Tuning a minibinder against a DUF2262 domain

The target is a DUF2262 domain-containing protein from Bacteroidales, possibly just one domain of it. The site combines a largely hydrophobic N-terminal helix with neighbouring strands and loops bearing tryptophans and charged side chains.

Target: MNHIKKLAIALLGRKREYAIKGLGVFHSKVCDWWPNERCGWWCTLQLPSYSAETVIWLDGDTSAPLPRQILDLQVLLENWKSVNERVGSRLPDESRLAHKEEIYASWQNRFYPEEIKLSEKYNNSWEITFTTYDLDYSFSFIWKNNTIQNLILDH

Starting binder, 77 residues in three helices: MTSREELQEVIDTYYEAKASVKKHGKDSRKSRRALRKLLRAMQRYDGEGFPPDDKDKPLMAEIIEFMADNYDFSDLR

The predicted pose of the binder on its target:
Amino acid sequence: MNHIKKLAIALLGRKREYAIKGLGVFHSKVCDWWPNERCGWWCTLQLPSYSAETVIWLDGDTSAPLPRQILDLQVLLENWKSVNERVGSRLPDESRLAHKEEIYASWQNRFYPEEIKLSEKYNNSWEITFTTYDLDYSFSFIWKNNTIQNLILDH
Amino acid sequence: MTSREELQEVIDTYYEAKASVKKHGKDSRKSRRALRKLLRAMQRYDGEGFPPDDKDKPLMAEIIEFMADNYDFSDLR
Repeated sequence: MNHIKKLAIALLGRKREYAIKGLGVFHSKVCDWWPNERCGWWCTLQLPSYSAETVIWLDGDTSAPLPRQILDLQVLLENWKSVNERVGSRLPDESRLAHKEEIYASWQNRFYPEEIKLSEKYNNSWEITFTTYDLDYSFSFIWKNNTIQNLILDH
Repeated sequence: MTSREELQEVIDTYYEAKASVKKHGKDSRKSRRALRKLLRAMQRYDGEGFPPDDKDKPLMAEIIEFMADNYDFSDLR
């Protein structure tokens, strides 16, 4: 689907909402005239221990996010403590190599998960981005099989 | 939020994103964040139920073109 069509649907299309108990309301846009459109679905959540919302993107059809991806998201959120543990074990070394230890040393107090989305390039994995509440720093990585891959700082 | 307020949010976030892109470039982290905010505002707005009137249509086309030029489509679903 070309990018102009996607943007026109995003602006002028029909709103869809899908409520999931315990997670929130997912939003999408559809155009009934263009059948069989694959749709992105997004929601905002405030995860425990953070002061800002996380945007989460799932794939779906015109009716709902994919049921398998909803389950996978629930597993990810239930295991969020593991995400924090792995970030804590990897980020000190990576920030030291990047000469940014002073920014990332207190990352749990300065950063929140800004965005969580499924990876188009890596099956069964999440792309997760953390950003600062009040600075211009970020880090992102691929979460797969309870491990961090492709950790990138400052972008 | 009313549909009029949703449309105004699209317009306001467009000008914020436009200013950011001019100041920092489209690939900066600030600009990419502003462009993602604009996409969410666009998707929140009920454009079918409350379509833009004739005076707003040129601006809506401008926003679509701006996003086509500046948004990182690896993030678009």

All structures and outcomes here are computed, and none has been checked by experiment. Mutations are always in the binder, and the residues they contact are the target's. Each variant is built on the best design so far and compared with it.

What is the predicted consequence of D46E with I64V? Loop residue D46 rests against target K15, while I64, in helix 3, touches target I4, A8 and L11.

Result: Probably much weaker engagement. No reliable bound structure emerges, so neither mutation can be singled out.

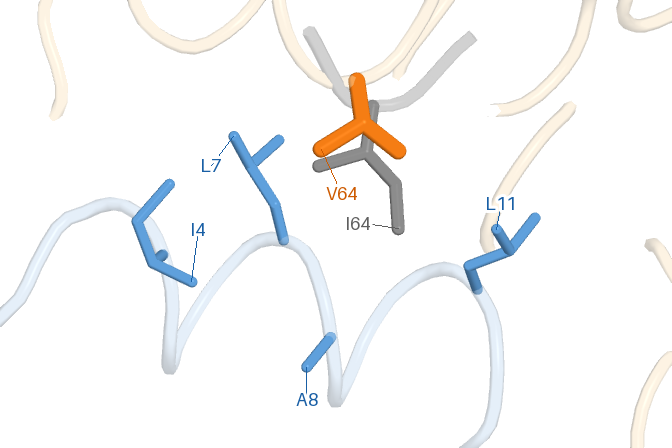
I64V beside target I4, L7, A8 and L11, with the old side chain gray, the new one orange and the target blue. Only one of the repeated predictions is pictured each time, with dashes for its possible hydrogen bonds; the text follows the consensus of the predictions, so the two can differ.

What happens to binding if we go with D46Q alone, removing the negative charge beside target K15?

Result: Predicted binding gets much weaker. Glutamine keeps the contact and adds a hydrogen bond to K15's backbone, so the contacts don't explain the drop.

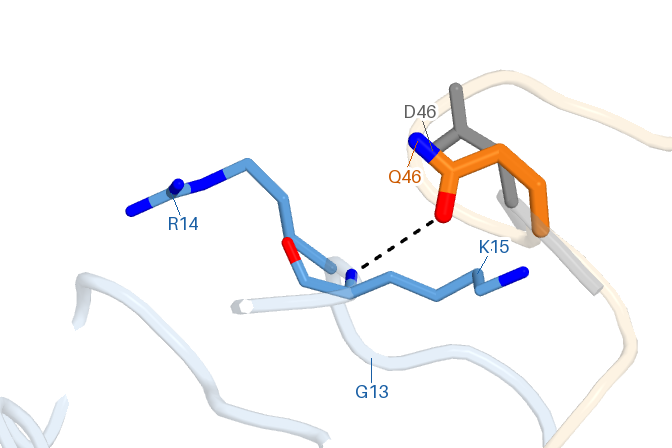
D46Q with target G13, R14 and K15.

What happens to binding in the L39S, R44M, D46N, P52K variant? In helix 2, L39 touches target W57, and R44 touches W42 and bonds through its backbone to K15. Loop residues D46 and P52 meet target K15 and L12.

Result: It likely goes far down. The binder has no dependable placement, leaving the cause unclear.

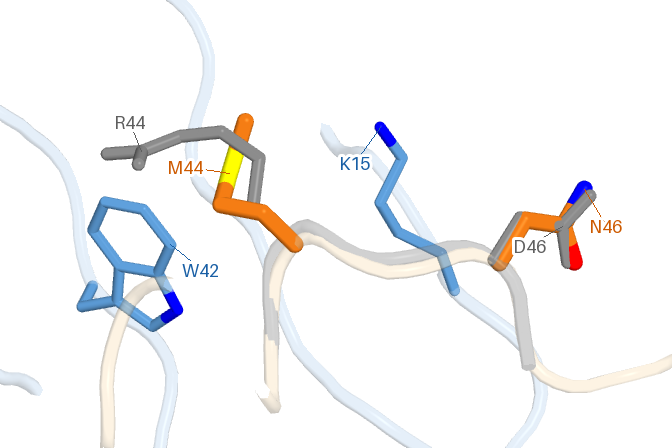
R44M and D46N with target K15 and W42.

How should M42F with L76I affect engagement? M42, in helix 2, nestles against target A10 and L11, while L76, in the tail, grazes K6.

Result: Probably much weaker engagement, again without a trustworthy complex. A rigid ring may fit the target helix less well than flexible methionine, though M42F is not tested alone.

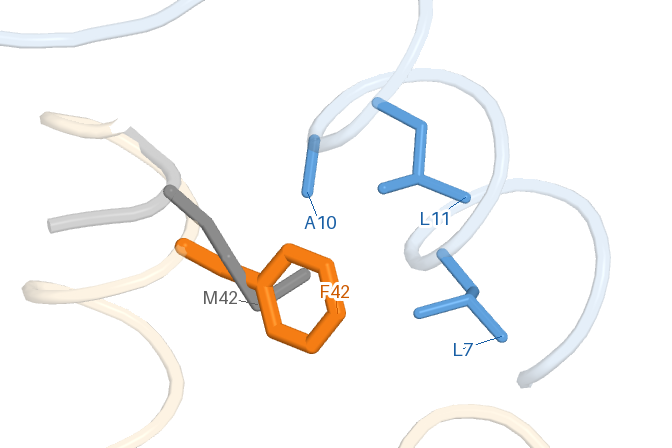
M42F with target L7, A10 and L11.

What if we go with F73H? This tail phenylalanine lies against target H3 and L7.

Result: Predicted binding improves, and F73H is carried forward. Histidine gives up L7 but stays against H3 and hydrogen-bonds to it. A polar ring plausibly suits this polar partner better.

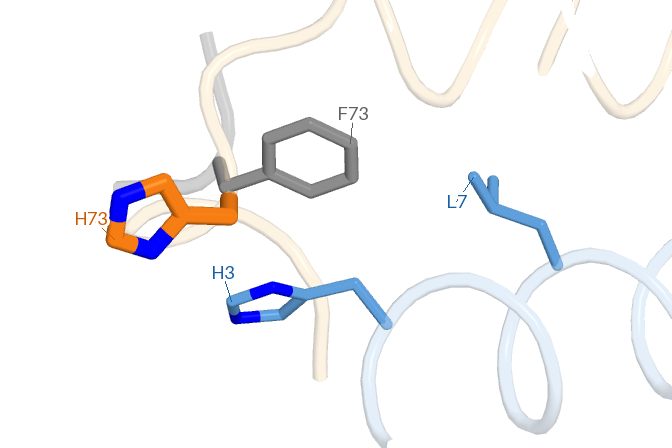
F73H with target H3 and L7.

What happens in the R29L, Q43W, D46E, I63W variant? In helix 2, R29 makes polar bonds to target T131, D136 and S138, and Q43 touches K29, W42 and W57. D46 meets target K15, and I63, in helix 3, meets L11.

Result: Binding likely goes down. W43 spreads over more surface and E46 forms a salt bridge with target K15, but R29's polar network goes, as does binder R36's bridge to target E114. Those losses may outweigh the gains.

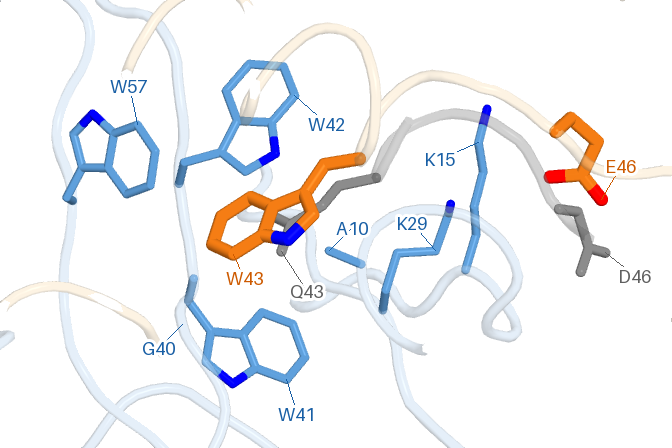
Q43W and D46E with target A10, K15, K29, G40, W41, W42 and W57.

What is the consequence of R33K, L39I, P52V and L76R? R33, in helix 2, pairs with target E114, L39 touches W57, P52 touches L12, and L76 lies across H3, K6 and L7.

Result: Probably much weaker engagement, with no convincing bound structure. Arginine beside target K6 could bring repulsion, but any of the four may be responsible.

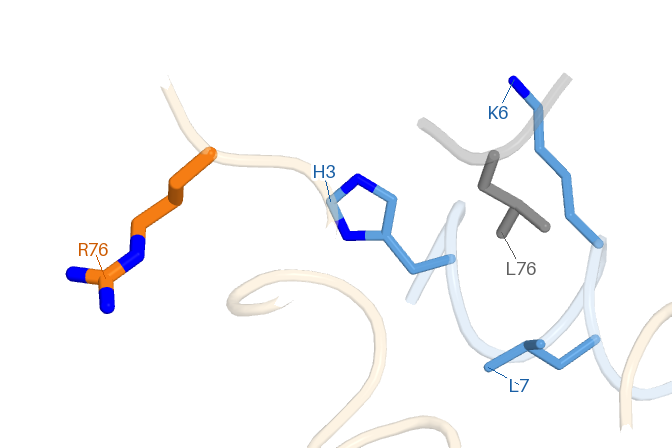
L76R, overlaid on the earlier design's pose, with target H3, K6 and L7.

What happens if we go with R29F, G47P, K57R and M60Q? R29 holds its polar network, and loop residue G47 makes a backbone bond with target G13. In helix 3, K57 has no lasting contact, while M60 touches target L11 and L12.

Result: Predicted binding improves, and all four are kept. F29 lies against target D136, S138 and H155, P47 meets L12, Q60 retains L11, and R57 still has no regular partner. The ring may replace polar bonds with broad packing, and proline may stiffen the loop, but the credit cannot be divided.

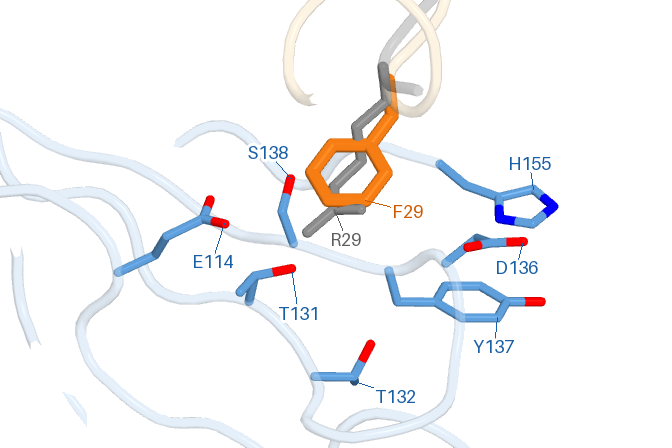
R29F with target E114, T131, T132, D136, Y137, S138 and H155.

What happens in the R44L, P52F, I64V, D75Y variant? R44 touches target W42, P52 skims L12, I64 covers L7, A8 and L11, and tail residue D75 pairs with K117.

Result: Binding likely falls sharply. F52 reaches target L11, but V64 and Q60 lose it, L44 leaves W42, and Y75 cannot keep the salt bridge. Several losses probably add up.

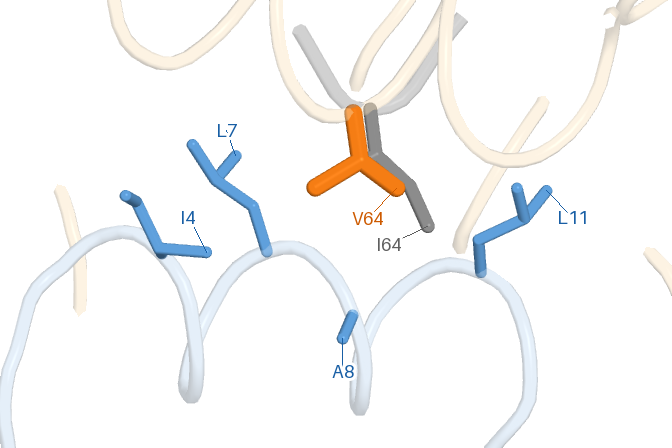
I64V with target I4, L7, A8 and L11.

What does Y45M do to engagement? Y45, just after helix 2, sits against target L11 and bonds through its backbone to target K29.

Result: Probably weaker engagement. Both contacts survive, though binder E48 leaves target R14. Methionine may support this loop less well than a broad ring.

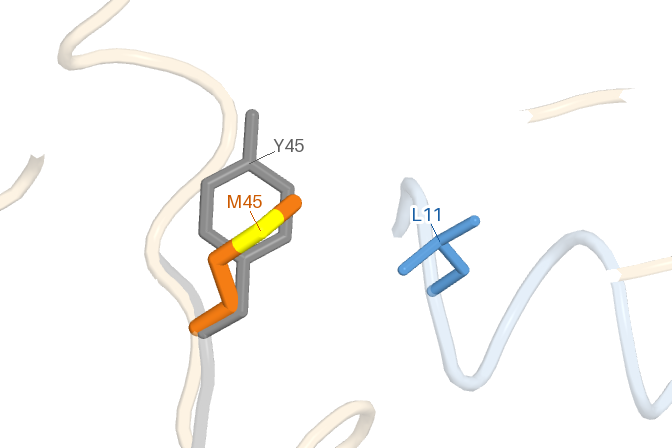
Y45M with target L11.

What if we replace that same tyrosine using Y45Q?

Result: Predicted binding gets much weaker. The backbone bond remains, but the L11 contact goes, binder M42 loses target A10, and E48 again loses R14. Together, the two variants suggest that hydrophobic character matters here and a ring helps further.

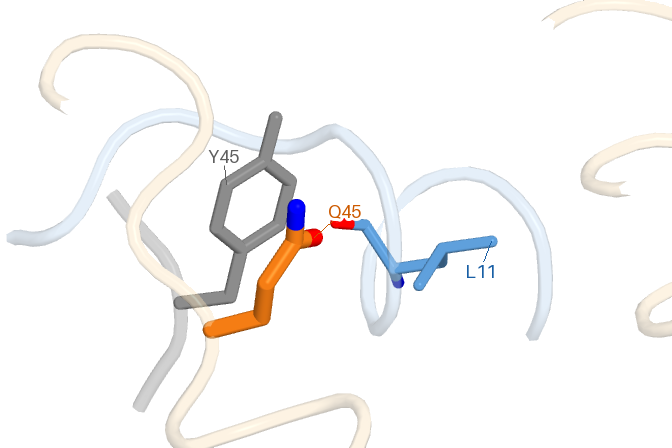
Y45Q with target L11.

What happens in the M42S, D46N variant? M42 covers target A10 and L11, and D46 touches K15.

Result: Binding likely goes down. S42 keeps L11 but loses A10, and N46 stays against K15 without a charge. Reduced hydrophobic cover and weaker attraction are both plausible causes.

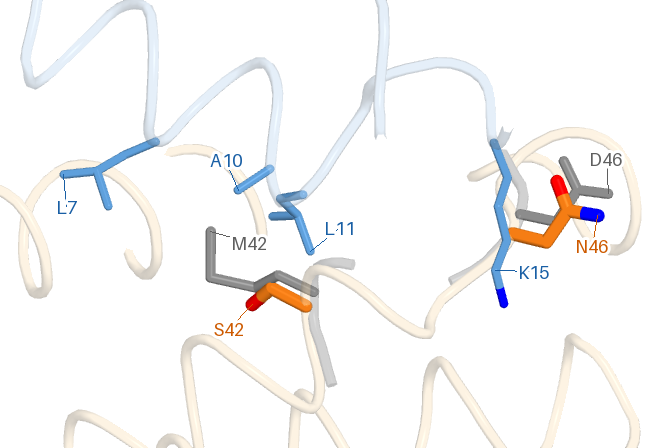
M42S and D46N with target L7, A10, L11 and K15.

What is the consequence of R40L, M42V, E48R and Q60I? R40, in helix 2, touches target V55, M42 covers A10 and L11, loop residue E48 meets R14, and Q60 meets L11.

Result: Probably much weaker engagement. The new hydrophobic residues keep those contacts, and L40 adds target W42, but R48 hardly reaches R14. Like charges may repel there, while binder I64 and H73 also lose packing.

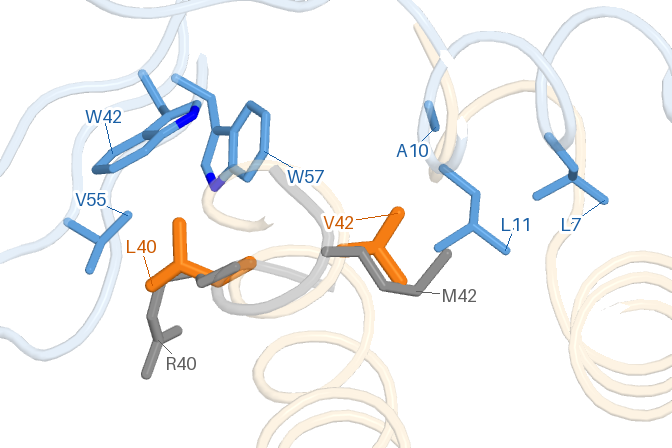
M42V and R40L with target L7, A10, L11, W42, V55 and W57.

What happens if we go with L39K? At this stage L39 only brushes target L7, A10 and W57.

Result: Predicted binding is roughly unchanged, and the mutation is not kept. Lysine brushes the same residues, suggesting leucine contributes little.

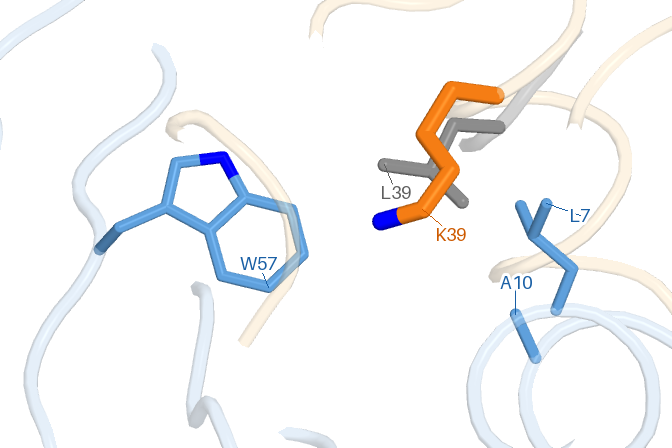
L39K with target L7, A10 and W57.

What happens in the L39Y, Q43L variant? L39 makes those glancing contacts, while Q43 lies against target W42 and W57.

Result: Binding likely goes up, and both mutations are carried forward. Y39 and L43 both reach target A10, and L43 keeps the tryptophans, so the pair probably fills this hydrophobic patch better. Binder R33 also switches from target E114 to D136, while R40 picks up E114.

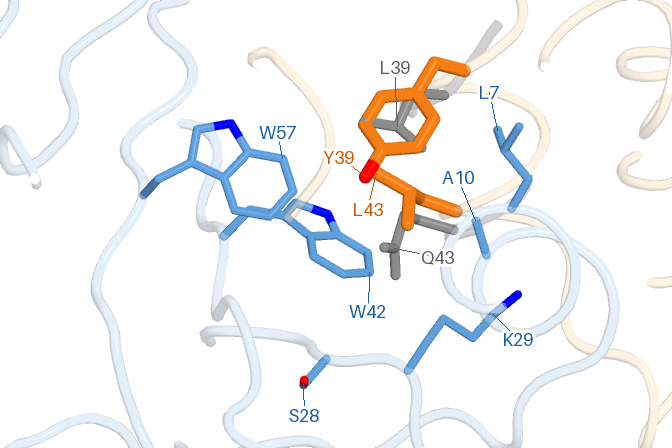
Q43L and L39Y with target L7, A10, S28, K29, W42 and W57.

How should R33Y, L43E, E48D and I64V affect engagement? R33 bonds to target D136 and L135's backbone, L43 covers A10, W42 and W57, E48 meets R14, and I64 touches A8 and L11.

Result: Probably much weaker engagement. Y33 loses both bonds, D48 scarcely reaches R14, and V64 shifts to L7. E43 hydrogen-bonds to W42 but leaves W57, and its charge may sit poorly in this hydrophobic patch.

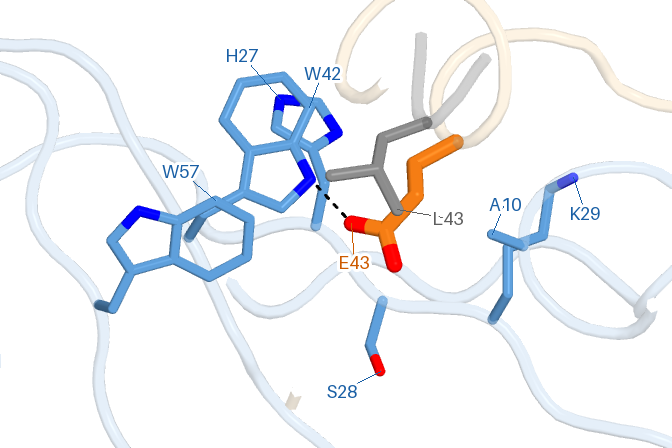
L43E with target A10, H27, S28, K29, W42 and W57.

What if we go with F29L, R33K, Y39K and Y45F? F29 spans target D136 to S138 plus D154 and H155, R33 pairs with D136, Y39 touches A10, and Y45 touches L11.

Result: Predicted binding gets much weaker. F45 keeps its contacts, but L29 loses D154 and H155, K33 loses the salt bridge, and K39 leaves A10. Binder R40's bridges to target E114 and E115 also vanish, so helix 2 probably loosens at several points.

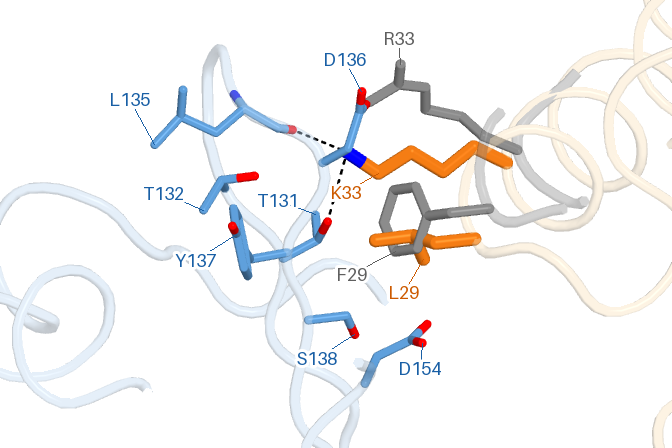
F29L and R33K with target T131, T132, L135, D136, Y137, S138 and D154.

The overall best design carries R29F, L39Y, Q43L, G47P, K57R, M60Q and F73H. It is predicted to bind far better than the start, with a confidently modelled interface.

Final design: MTSREELQEVIDTYYEAKASVKKHGKDSFKSRRALRKLYRAMLRYDPEGFPPDDKDRPLQAEIIEFMADNYDHSDLR

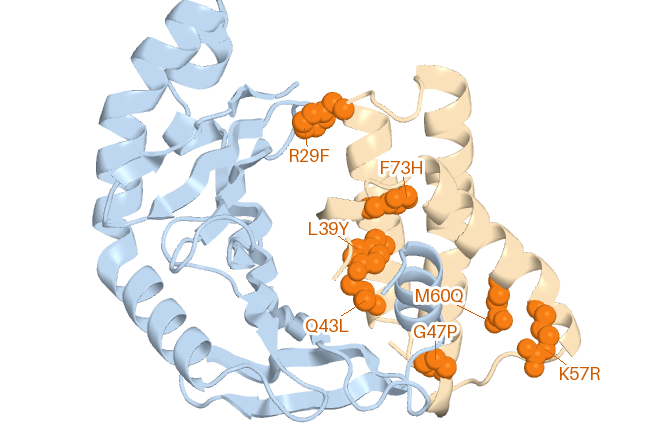
The final complex, with target pale blue, binder pale orange and changed side chains as orange spheres.

So what does this target want? The predictions favor hydrophobic cover for its helix and tryptophans: binder M42, Y45 and I64 around target L11, and Y39 and L43 at A10, with L43 also on W42 and W57. They favor a ring at binder 29, arginines at 33, 36 and 40 facing target D136, E114 and E115, and acidic side chains at 46, 48 and 75 near target K15, R14 and K117.

The clearest evidence comes from single mutations, which favor histidine at binder 73, tyrosine at 45 and aspartate over glutamine at 46. Preferences drawn from combined mutations are less certain. The predictions argue against swapping the ring at 45 for a flexible or polar side chain and, more tentatively, against replacing M42, shortening I64 or putting a charge at 43.